Side-chain choices for a minibinder against Synechocystis sll1783

An exposed valine sits among phenylalanines on a helix of sll1783, an uncharacterized Synechocystis protein. An 81-residue minibinder covers this valine and pairs its fourth strand with a neighbouring target strand. All structures and outcomes here are computed predictions, not measurements.

Target: MRADFFLSDNRAALLKRGLTIILSFLVFTSIFLLPSPSLAEDVKGADDPIVVAGNIKVKPDKKEEFIALSQTFIEPSRSEPGCISYSFYEDETEDNSFLFFEVWRNRAALDYHFQTPYFHEFVEKSPDLLAKPAEIKIYKIAETQTL

Starting binder: GQERYDALIEFLENLEFEYDGYTVEVNDVTPGEDESASIVVLVVDDDDPVIEILMIYKISLDDDATEESIVEFIIETVLGN

Computed backbone of the complex, before any changes:
Amino acid sequence: MRADFFLSDNRAALLKRGLTIILSFLVFTSIFLLPSPSLAEDVKGADDPIVVAGNIKVKPDKKEEFIALSQTFIEPSRSEPGCISYSFYEDETEDNSFLFFEVWRNRAALDYHFQTPYFHEFVEKSPDLLAKPAEIKIYKIAETQTL
Amino acid sequence: GQERYDALIEFLENLEFEYDGYTVEVNDVTPGEDESASIVVLVVDDDDPVIEILMIYKISLDDDATEESIVEFIIETVLGN
Repeated sequence: MRADFFLSDNRAALLKRGLTIILSFLVFTSIFLLPSPSLAEDVKGADDPIVVAGNIKVKPDKKEEFIALSQTFIEPSRSEPGCISYSFYEDETEDNSFLFFEVWRNRAALDYHFQTPYFHEFVEKSPDLLAKPAEIKIYKIAETQTL
Repeated sequence: GQERYDALIEFLENLEFEYDGYTVEVNDVTPGEDESASIVVLVVDDDDPVIEILMIYKISLDDDATEESIVEFIIETVLGN
């Protein structure tokens, strides 16, 4: 069996971390220099939305630190080209309980988000702030209806 | 030492396995202080692959940690034991 037939993300994961960061900068500058006249042609392959719902329970004495950390990446996340929406809520019925509710254009957009320096900062710092491990659900959306 | 810690970081960065009908992948590893690391684990129920669970943990890679003990910890945590 050739290595080319392995569905192994090990090589791709290592390259993706470094390459994704570089590509993010290059994509930004390319958009700035080149008009994008046919986003409608690209969007058909990109119309595969992902919803992320992160229910987070924070240690009582770490609430302010958690909020401050989380606020640093809301606007950067919303500015990502593949982010449709990014919201941060506090549950008014349960102390120290929060929801991240996110909509991404497709899985590639979410994977790009996972490679950002502010997502890595959240991964590094959040475990010490949480009352229990983060458990974040990722949903592939089959249909959306606006009522 | 540092060489052992670095080897366990690399092991984590490449870790993917199947257990009890779940596919488990370590998607990202952030080295921490005191021979710790924060990891992102992606879990897919093979019977319901449209829902994926992302979990974030801080783990210890001290002198007692082995590749086997790391996998056992992830399995116990992922499966709610």

Each round modifies the best design so far, and only improvements carry forward. Substituted residues are the binder's; the partners they touch are the target's.

Binder Ile53 touches target Glu135, while Lys58 touches Pro127 and pairs with Asp128. Would switching to I53D+K58H improve the design? No, the predicted change is lateral. Asp53 forms a salt bridge with Lys137 while His58 loses the one with Asp128, perhaps an even trade.

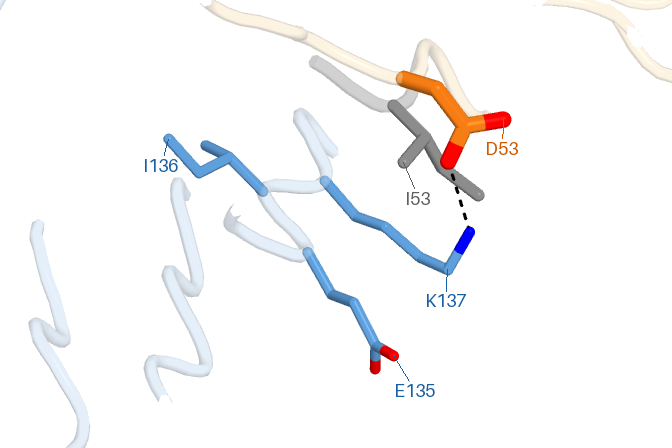
I53D near Glu135 and Lys137, with the old side chain gray, the new one orange and target residues blue. Each close-up shows one of several predicted models, with close polar atoms joined by dashes; the text goes by what most predictions agree on, which may be fewer bonds.

M55H+K58Y replaces Met55, which lies against Glu135, and the same lysine. Is this a poorer binder? Yes, it is predicted to be. His55 keeps its neighbour and Tyr58 hydrogen-bonds to Asp128 and the Glu124 backbone, which may not repay the lost salt bridge.

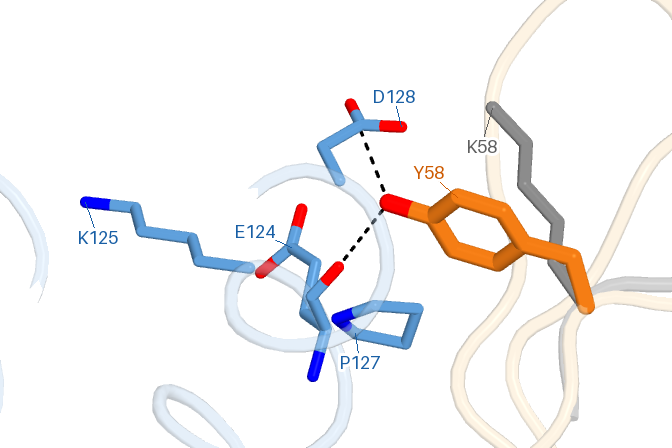
K58Y near target Glu124, Pro127 and Asp128.

Asn14 has no steady partner, while Leu54 nestles among Phe114, Ile136 and Ile138. Would N14Q+L54F outcompete the starting design? No, it is expected to lose. Gln14 reaches Ile21, and Phe54 exchanges Ile138 for Phe119 as the binder shifts, suggesting an awkward fit for the ring.

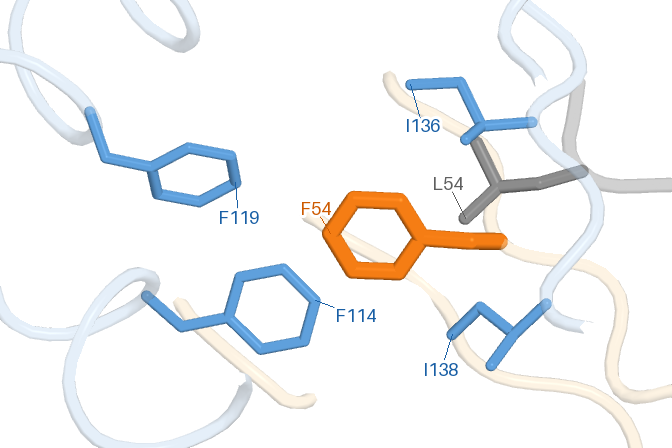
L54F near target Phe114, Phe119 and Ile138.

Ser38 hydrogen-bonds to the backbone of Val123 and Glu124. Would one anticipate weaker binding from N14A+S38Y? No, comparable binding is predicted. Tyr38 rests on Glu124 and Pro127 and Ala14 meets Phe5, possibly offsetting the lost bonds.

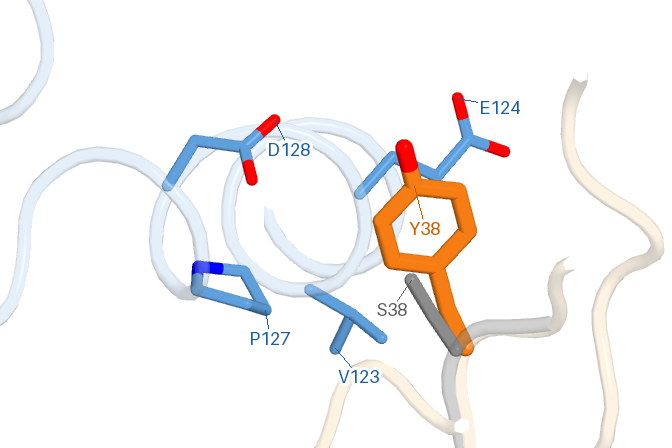
S38Y near target Val123, Glu124 and Pro127.

Asp28 hydrogen-bonds to His120, and Ile53 and Met55 both touch Glu135. What does D28L+I53T+M55W do to engagement? Much stronger engagement is predicted, and all three substitutions carry forward. Leu28 covers Phe119, His120 and Val123, Thr53 hydrogen-bonds to Lys137, and Trp55 spans Pro133 and Glu135. Burying greasy surface and giving the lysine a polar partner may both contribute.

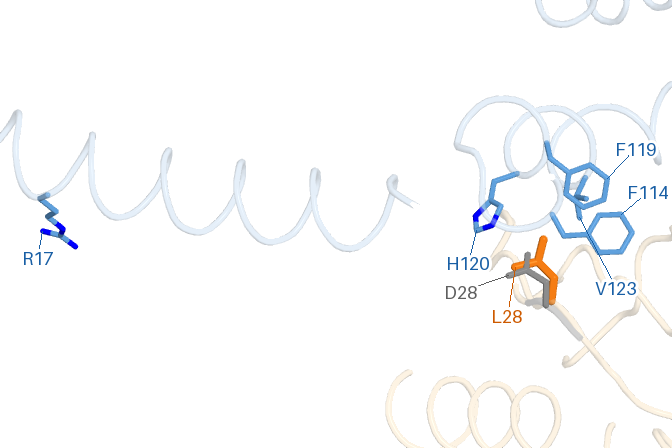
D28L near target Phe119, His120 and Val123.

Val24 has no steady contact, Val50 bonds backbone to backbone with Lys140, and Thr53 holds Lys137. Would V24I+V50G+T53V be an improvement? No, a slight setback is predicted. Ile24 stays unengaged and Gly50 keeps the backbone bond, but Val53 loses Lys137, so the missing hydroxyl may matter.

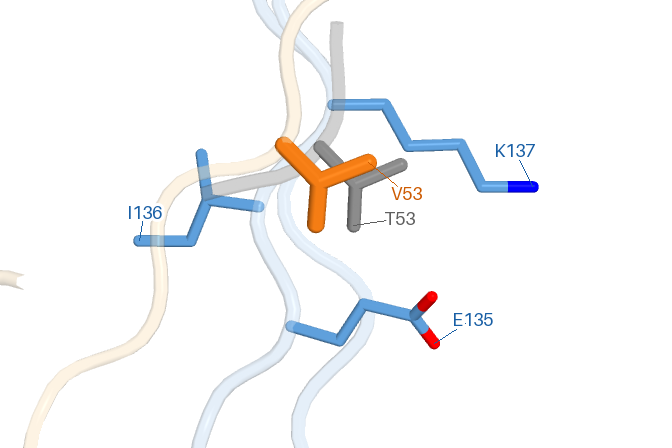
T53V near target Glu135 and Lys137.

Ser38 bonds to the target helix, Ile51 touches Tyr139, and Leu54 meets Phe114 and Ile136. Is S38Y+I51M+L54W a poorer binder? Yes, far poorer by prediction. Tyr38 bonds to Asp128, Met51 keeps Tyr139, and Trp54 reaches Phe119 but loses side-chain contact with Ile136. Binder Thr53 also leaves Lys137. Since Tyr38 was tolerated earlier, bulk at 54 is the likelier cause.

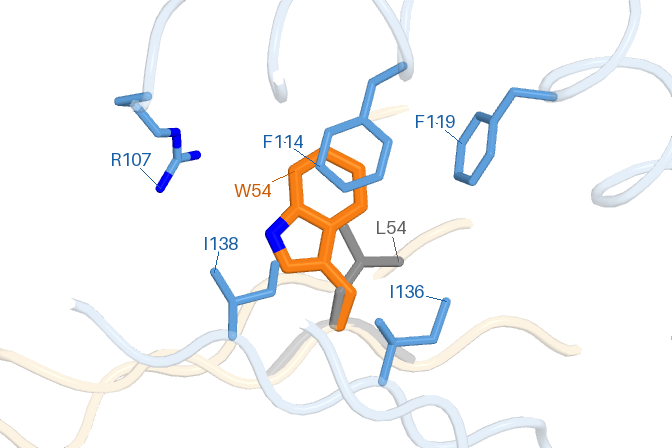
L54W near target Phe114, Phe119 and Ile136.

Thr53 bonds to Lys137 and Trp55 covers Pro133. Would reverting them with T53I+W55M outcompete the best design so far? No, it is expected to lose. Both interactions disappear, suggesting that this pair contributes beyond anything Leu28 provides.

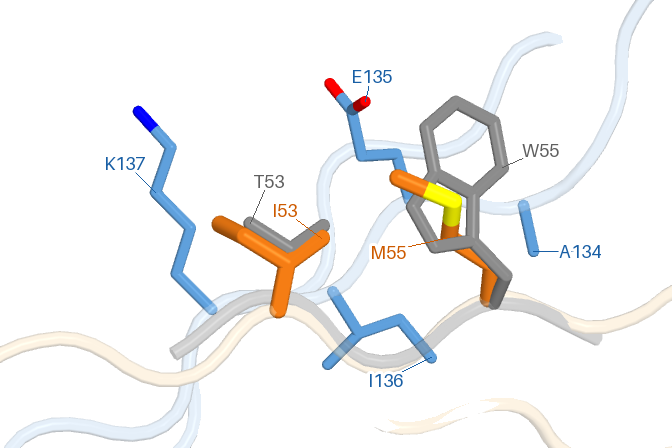
T53I+W55M near target Glu135 and Lys137.

Val40 touches Val123, and Trp55 lies across Pro133 and Glu135. Should V40Y+W55R bind less well? No, comparable binding is expected. Arg55 only grazes the target strand, but Tyr40 adds Phe114 and Phe119, perhaps compensating.

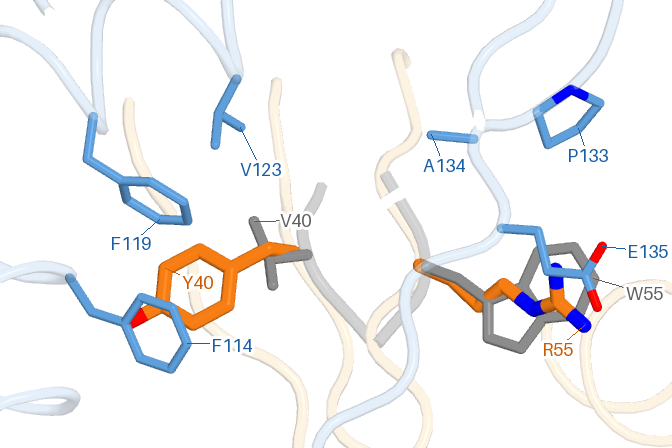
V40Y+W55R near target Phe114, Phe119, Pro133 and Glu135.

Tyr57 rests on Pro133, while Ser60 and Asp64 have no lasting partners. How does Y57F+S60D+D64S affect engagement? It is predicted to strengthen, and all three are kept. The binder shifts, but Phe57 still touches Pro133 and the other two remain unengaged, so the contacts do not explain the gain.

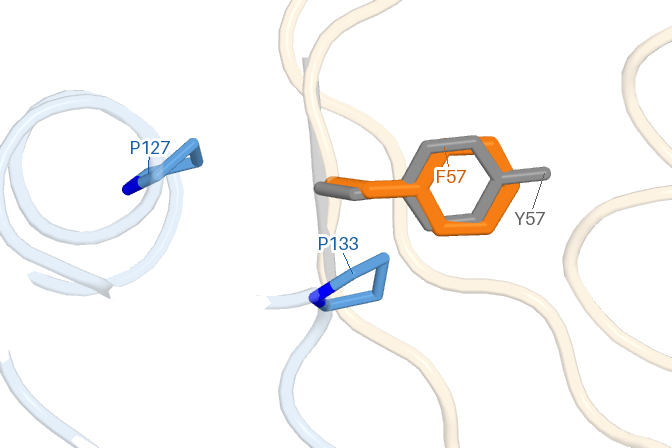
Y57F near target Pro127 and Pro133.

Leu28 covers the target helix, Glu52 forms a salt bridge with Arg107, and Thr53 bonds to Lys137. Would L28D+E52Y+T53I improve matters? No, a setback is predicted. Asp28 keeps only His120, Tyr52 leaves Arg107 for Leu7 and Asn10, and Ile53 loses Lys137. Any of these losses could contribute.

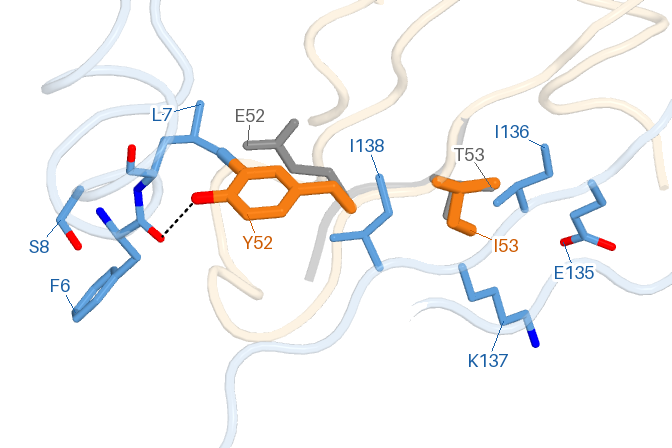
E52Y+T53I near target Leu7, Lys137 and Ile138.

Val40 now touches Phe119 and Val123, while Asp48 has no steady contact. Is V40A+D48E a poorer binder? No, it is modelled as equivalent. Glu48 stays unengaged and Ala40 retains Val123, which may be enough.

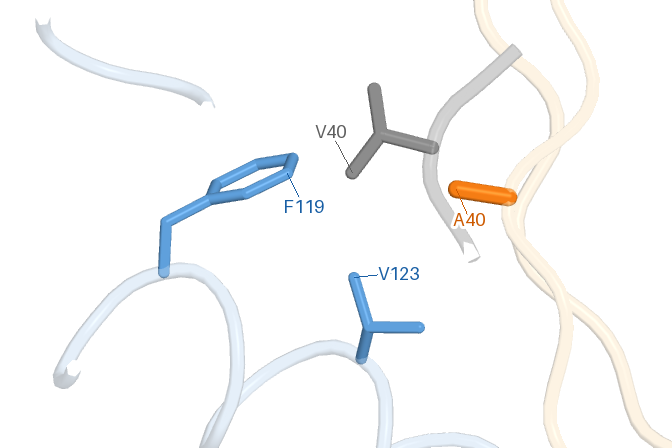
V40A near target Phe119 and Val123.

Tyr19 brushes Phe5, Ile39 brushes Val123, and Ile56 sits against Phe122 and Val123. Would Y19I+I39L+I56E outcompete the best design so far? No, it is expected to lose badly. No reliable bound arrangement emerges, so new contacts are unknown. Placing a charge against the greasy patch at binder position 56 is a plausible cause.

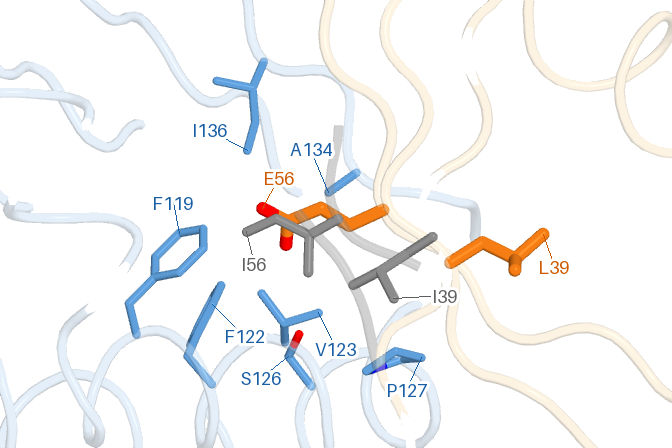
I39L+I56E near target Phe122, Val123 and Ile136.

The Glu16 backbone bonds to Arg17, Val50 skims Lys140, and Ile51 touches Tyr139. Would one anticipate weaker binding from E16V+V50G+I51V? No, similar binding is predicted. Val16 moves to Asn10, Ala13 and Leu14, Gly50 bonds to the Lys140 backbone, and Val51 keeps Tyr139. This end of the pairing appears to accept smaller residues.

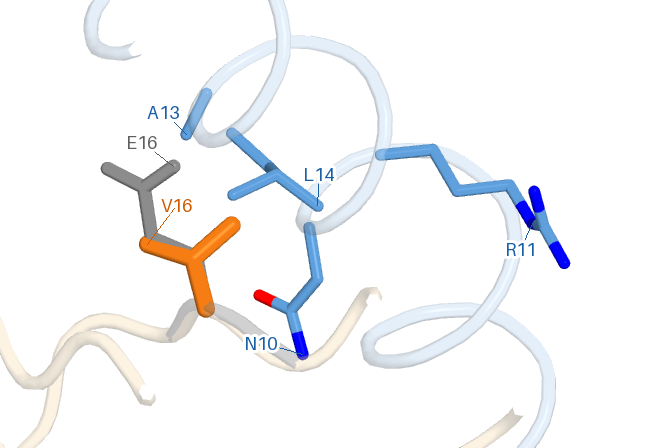
E16V near target Asn10, Ala13 and Leu14.

Leu15 grazes Leu14 and Arg17, while Leu28 and Ser38 grip the helix around Val123. What follows from L15W+L28H+S38V? Weaker engagement is predicted. Trp15 finds Ala12 and Lys16, but His28 disengages and Val38 lacks serine's hydrogen bonds, probably loosening that grip.

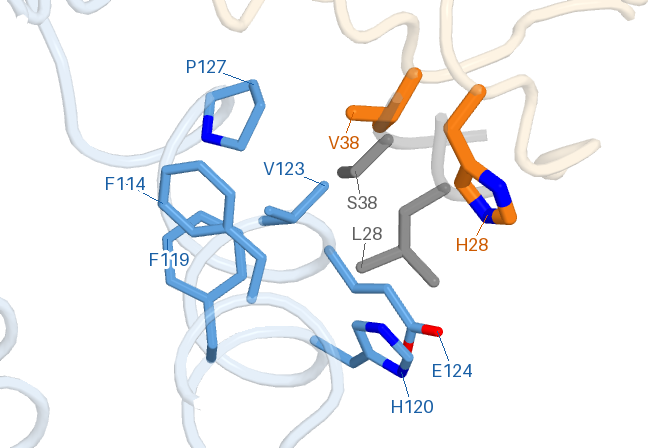
L28H+S38V near target His120, Val123 and Glu124.

Glu16 meets Arg17, Trp55 covers Pro133, and Ile56 touches Phe122 while its backbone pairs with Ala134. Would E16W+W55Y+I56Y be a step forward? No, a large setback is predicted. Trp16 touches target Leu14 and Leu15, Tyr55 bonds to Glu135 but loses Pro133, and Tyr56 loses the backbone bond. Its ring may pry the strands apart.

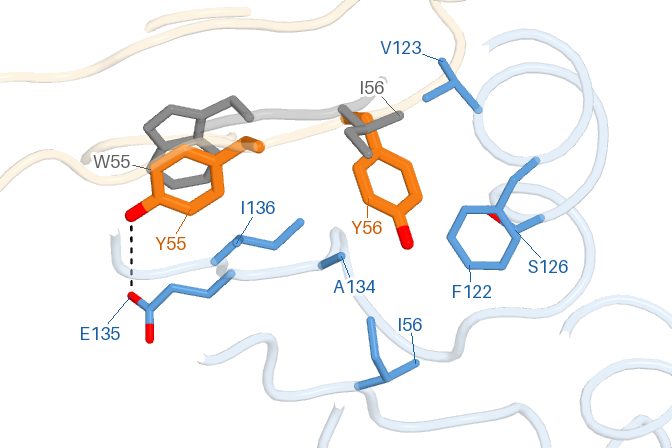
W55Y+I56Y near target Phe122, Ala134 and Glu135.

Val40 touches Phe119 and Val123, while Phe73, on the binder's second helix, has no steady partner. Is V40A+F73E a poorer binder? No, it is predicted to be slightly better, and both are kept. Ala40 retains Val123, Glu73 stays unengaged, and binder Ile56 regains Pro127. Since V40A+D48E was neutral, Glu73 may help indirectly, though the contacts do not show how.

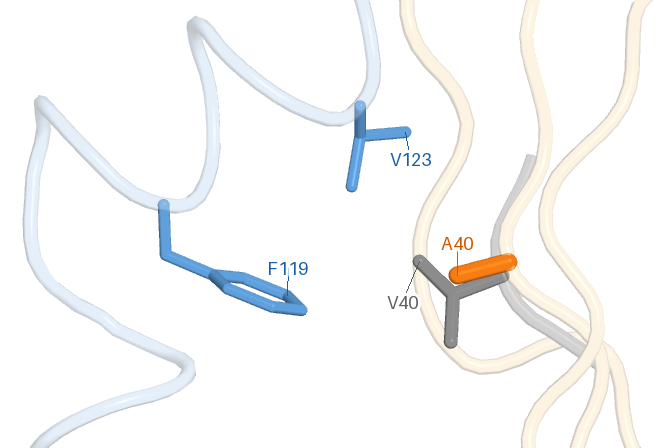
V40A near target Phe119 and Val123.

Ser38 bonds to the Glu124 backbone, and Val50 to that of Lys140. Would S38N+V50G outcompete the best design so far? Plausibly not; they are modelled as evenly matched. Asn38 and Gly50 preserve both bonds, which may explain the tie.

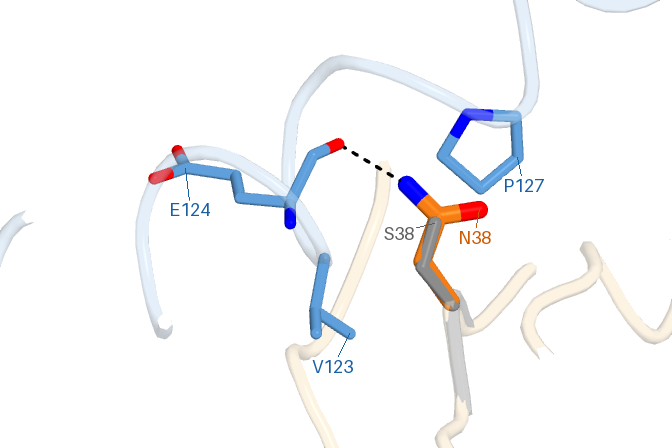
S38N near target Val123, Glu124 and Pro127.

Ser38 holds Glu124, and Ile56 fits among Phe122, Val123, Pro127 and Ile136. Should S38L+I56F bind less well? Yes, much weaker binding is expected. Leu38 loses its hydrogen bond, and Phe56 reaches Leu130 but, like tyrosine, gives up backbone pairing with Ala134. Extra side-chain contact seems a poor substitute.

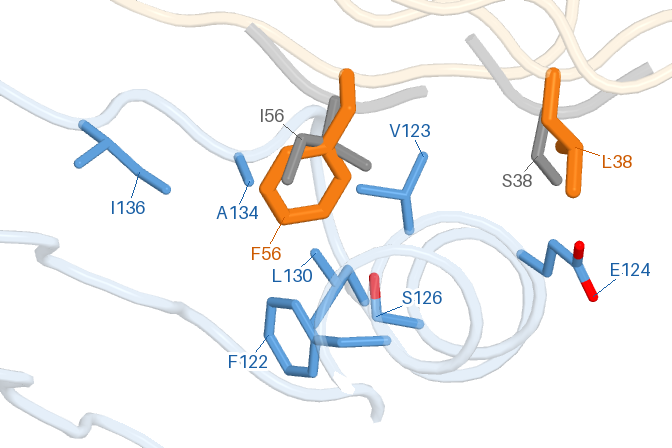
S38L+I56F near target Phe122, Glu124 and Ala134.

The best design overall carries D28L+V40A+I53T+M55W+Y57F+S60D+D64S+F73E and is predicted to bind far better than the start.

Final binder: GQERYDALIEFLENLEFEYDGYTVEVNLVTPGEDESASIAVLVVDDDDPVIETLWIFKIDLDDSATEESIVEEIIETVLGN

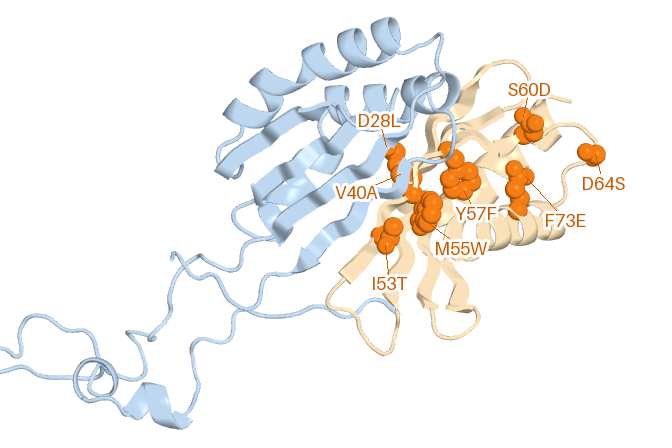
The final complex, with the target pale blue, the binder pale orange and side chains that differ from the start as orange spheres.

The predictions favor a binder strand that pairs with the backbone of target Ala134, Ile136 and Ile138, with aliphatic Leu54 and Ile56 facing Phe114 and Phe122. Against the target helix, they favor leucine at binder position 28 and a small hydrogen-bond donor at 38, though tyrosine can be tolerated there. Alanine suffices at 40. Binder Trp55 and Phe57 cover Pro133, while Glu52, Thr53 and Lys58 supply polar partners for target Arg107, Lys137 and Asp128.

The predictions disfavor designs with aromatic rings at binder positions 54 or 56, a negative charge at 56, or aspartate or histidine at 28. Because the substitutions come in groups, each single-position preference remains an inference.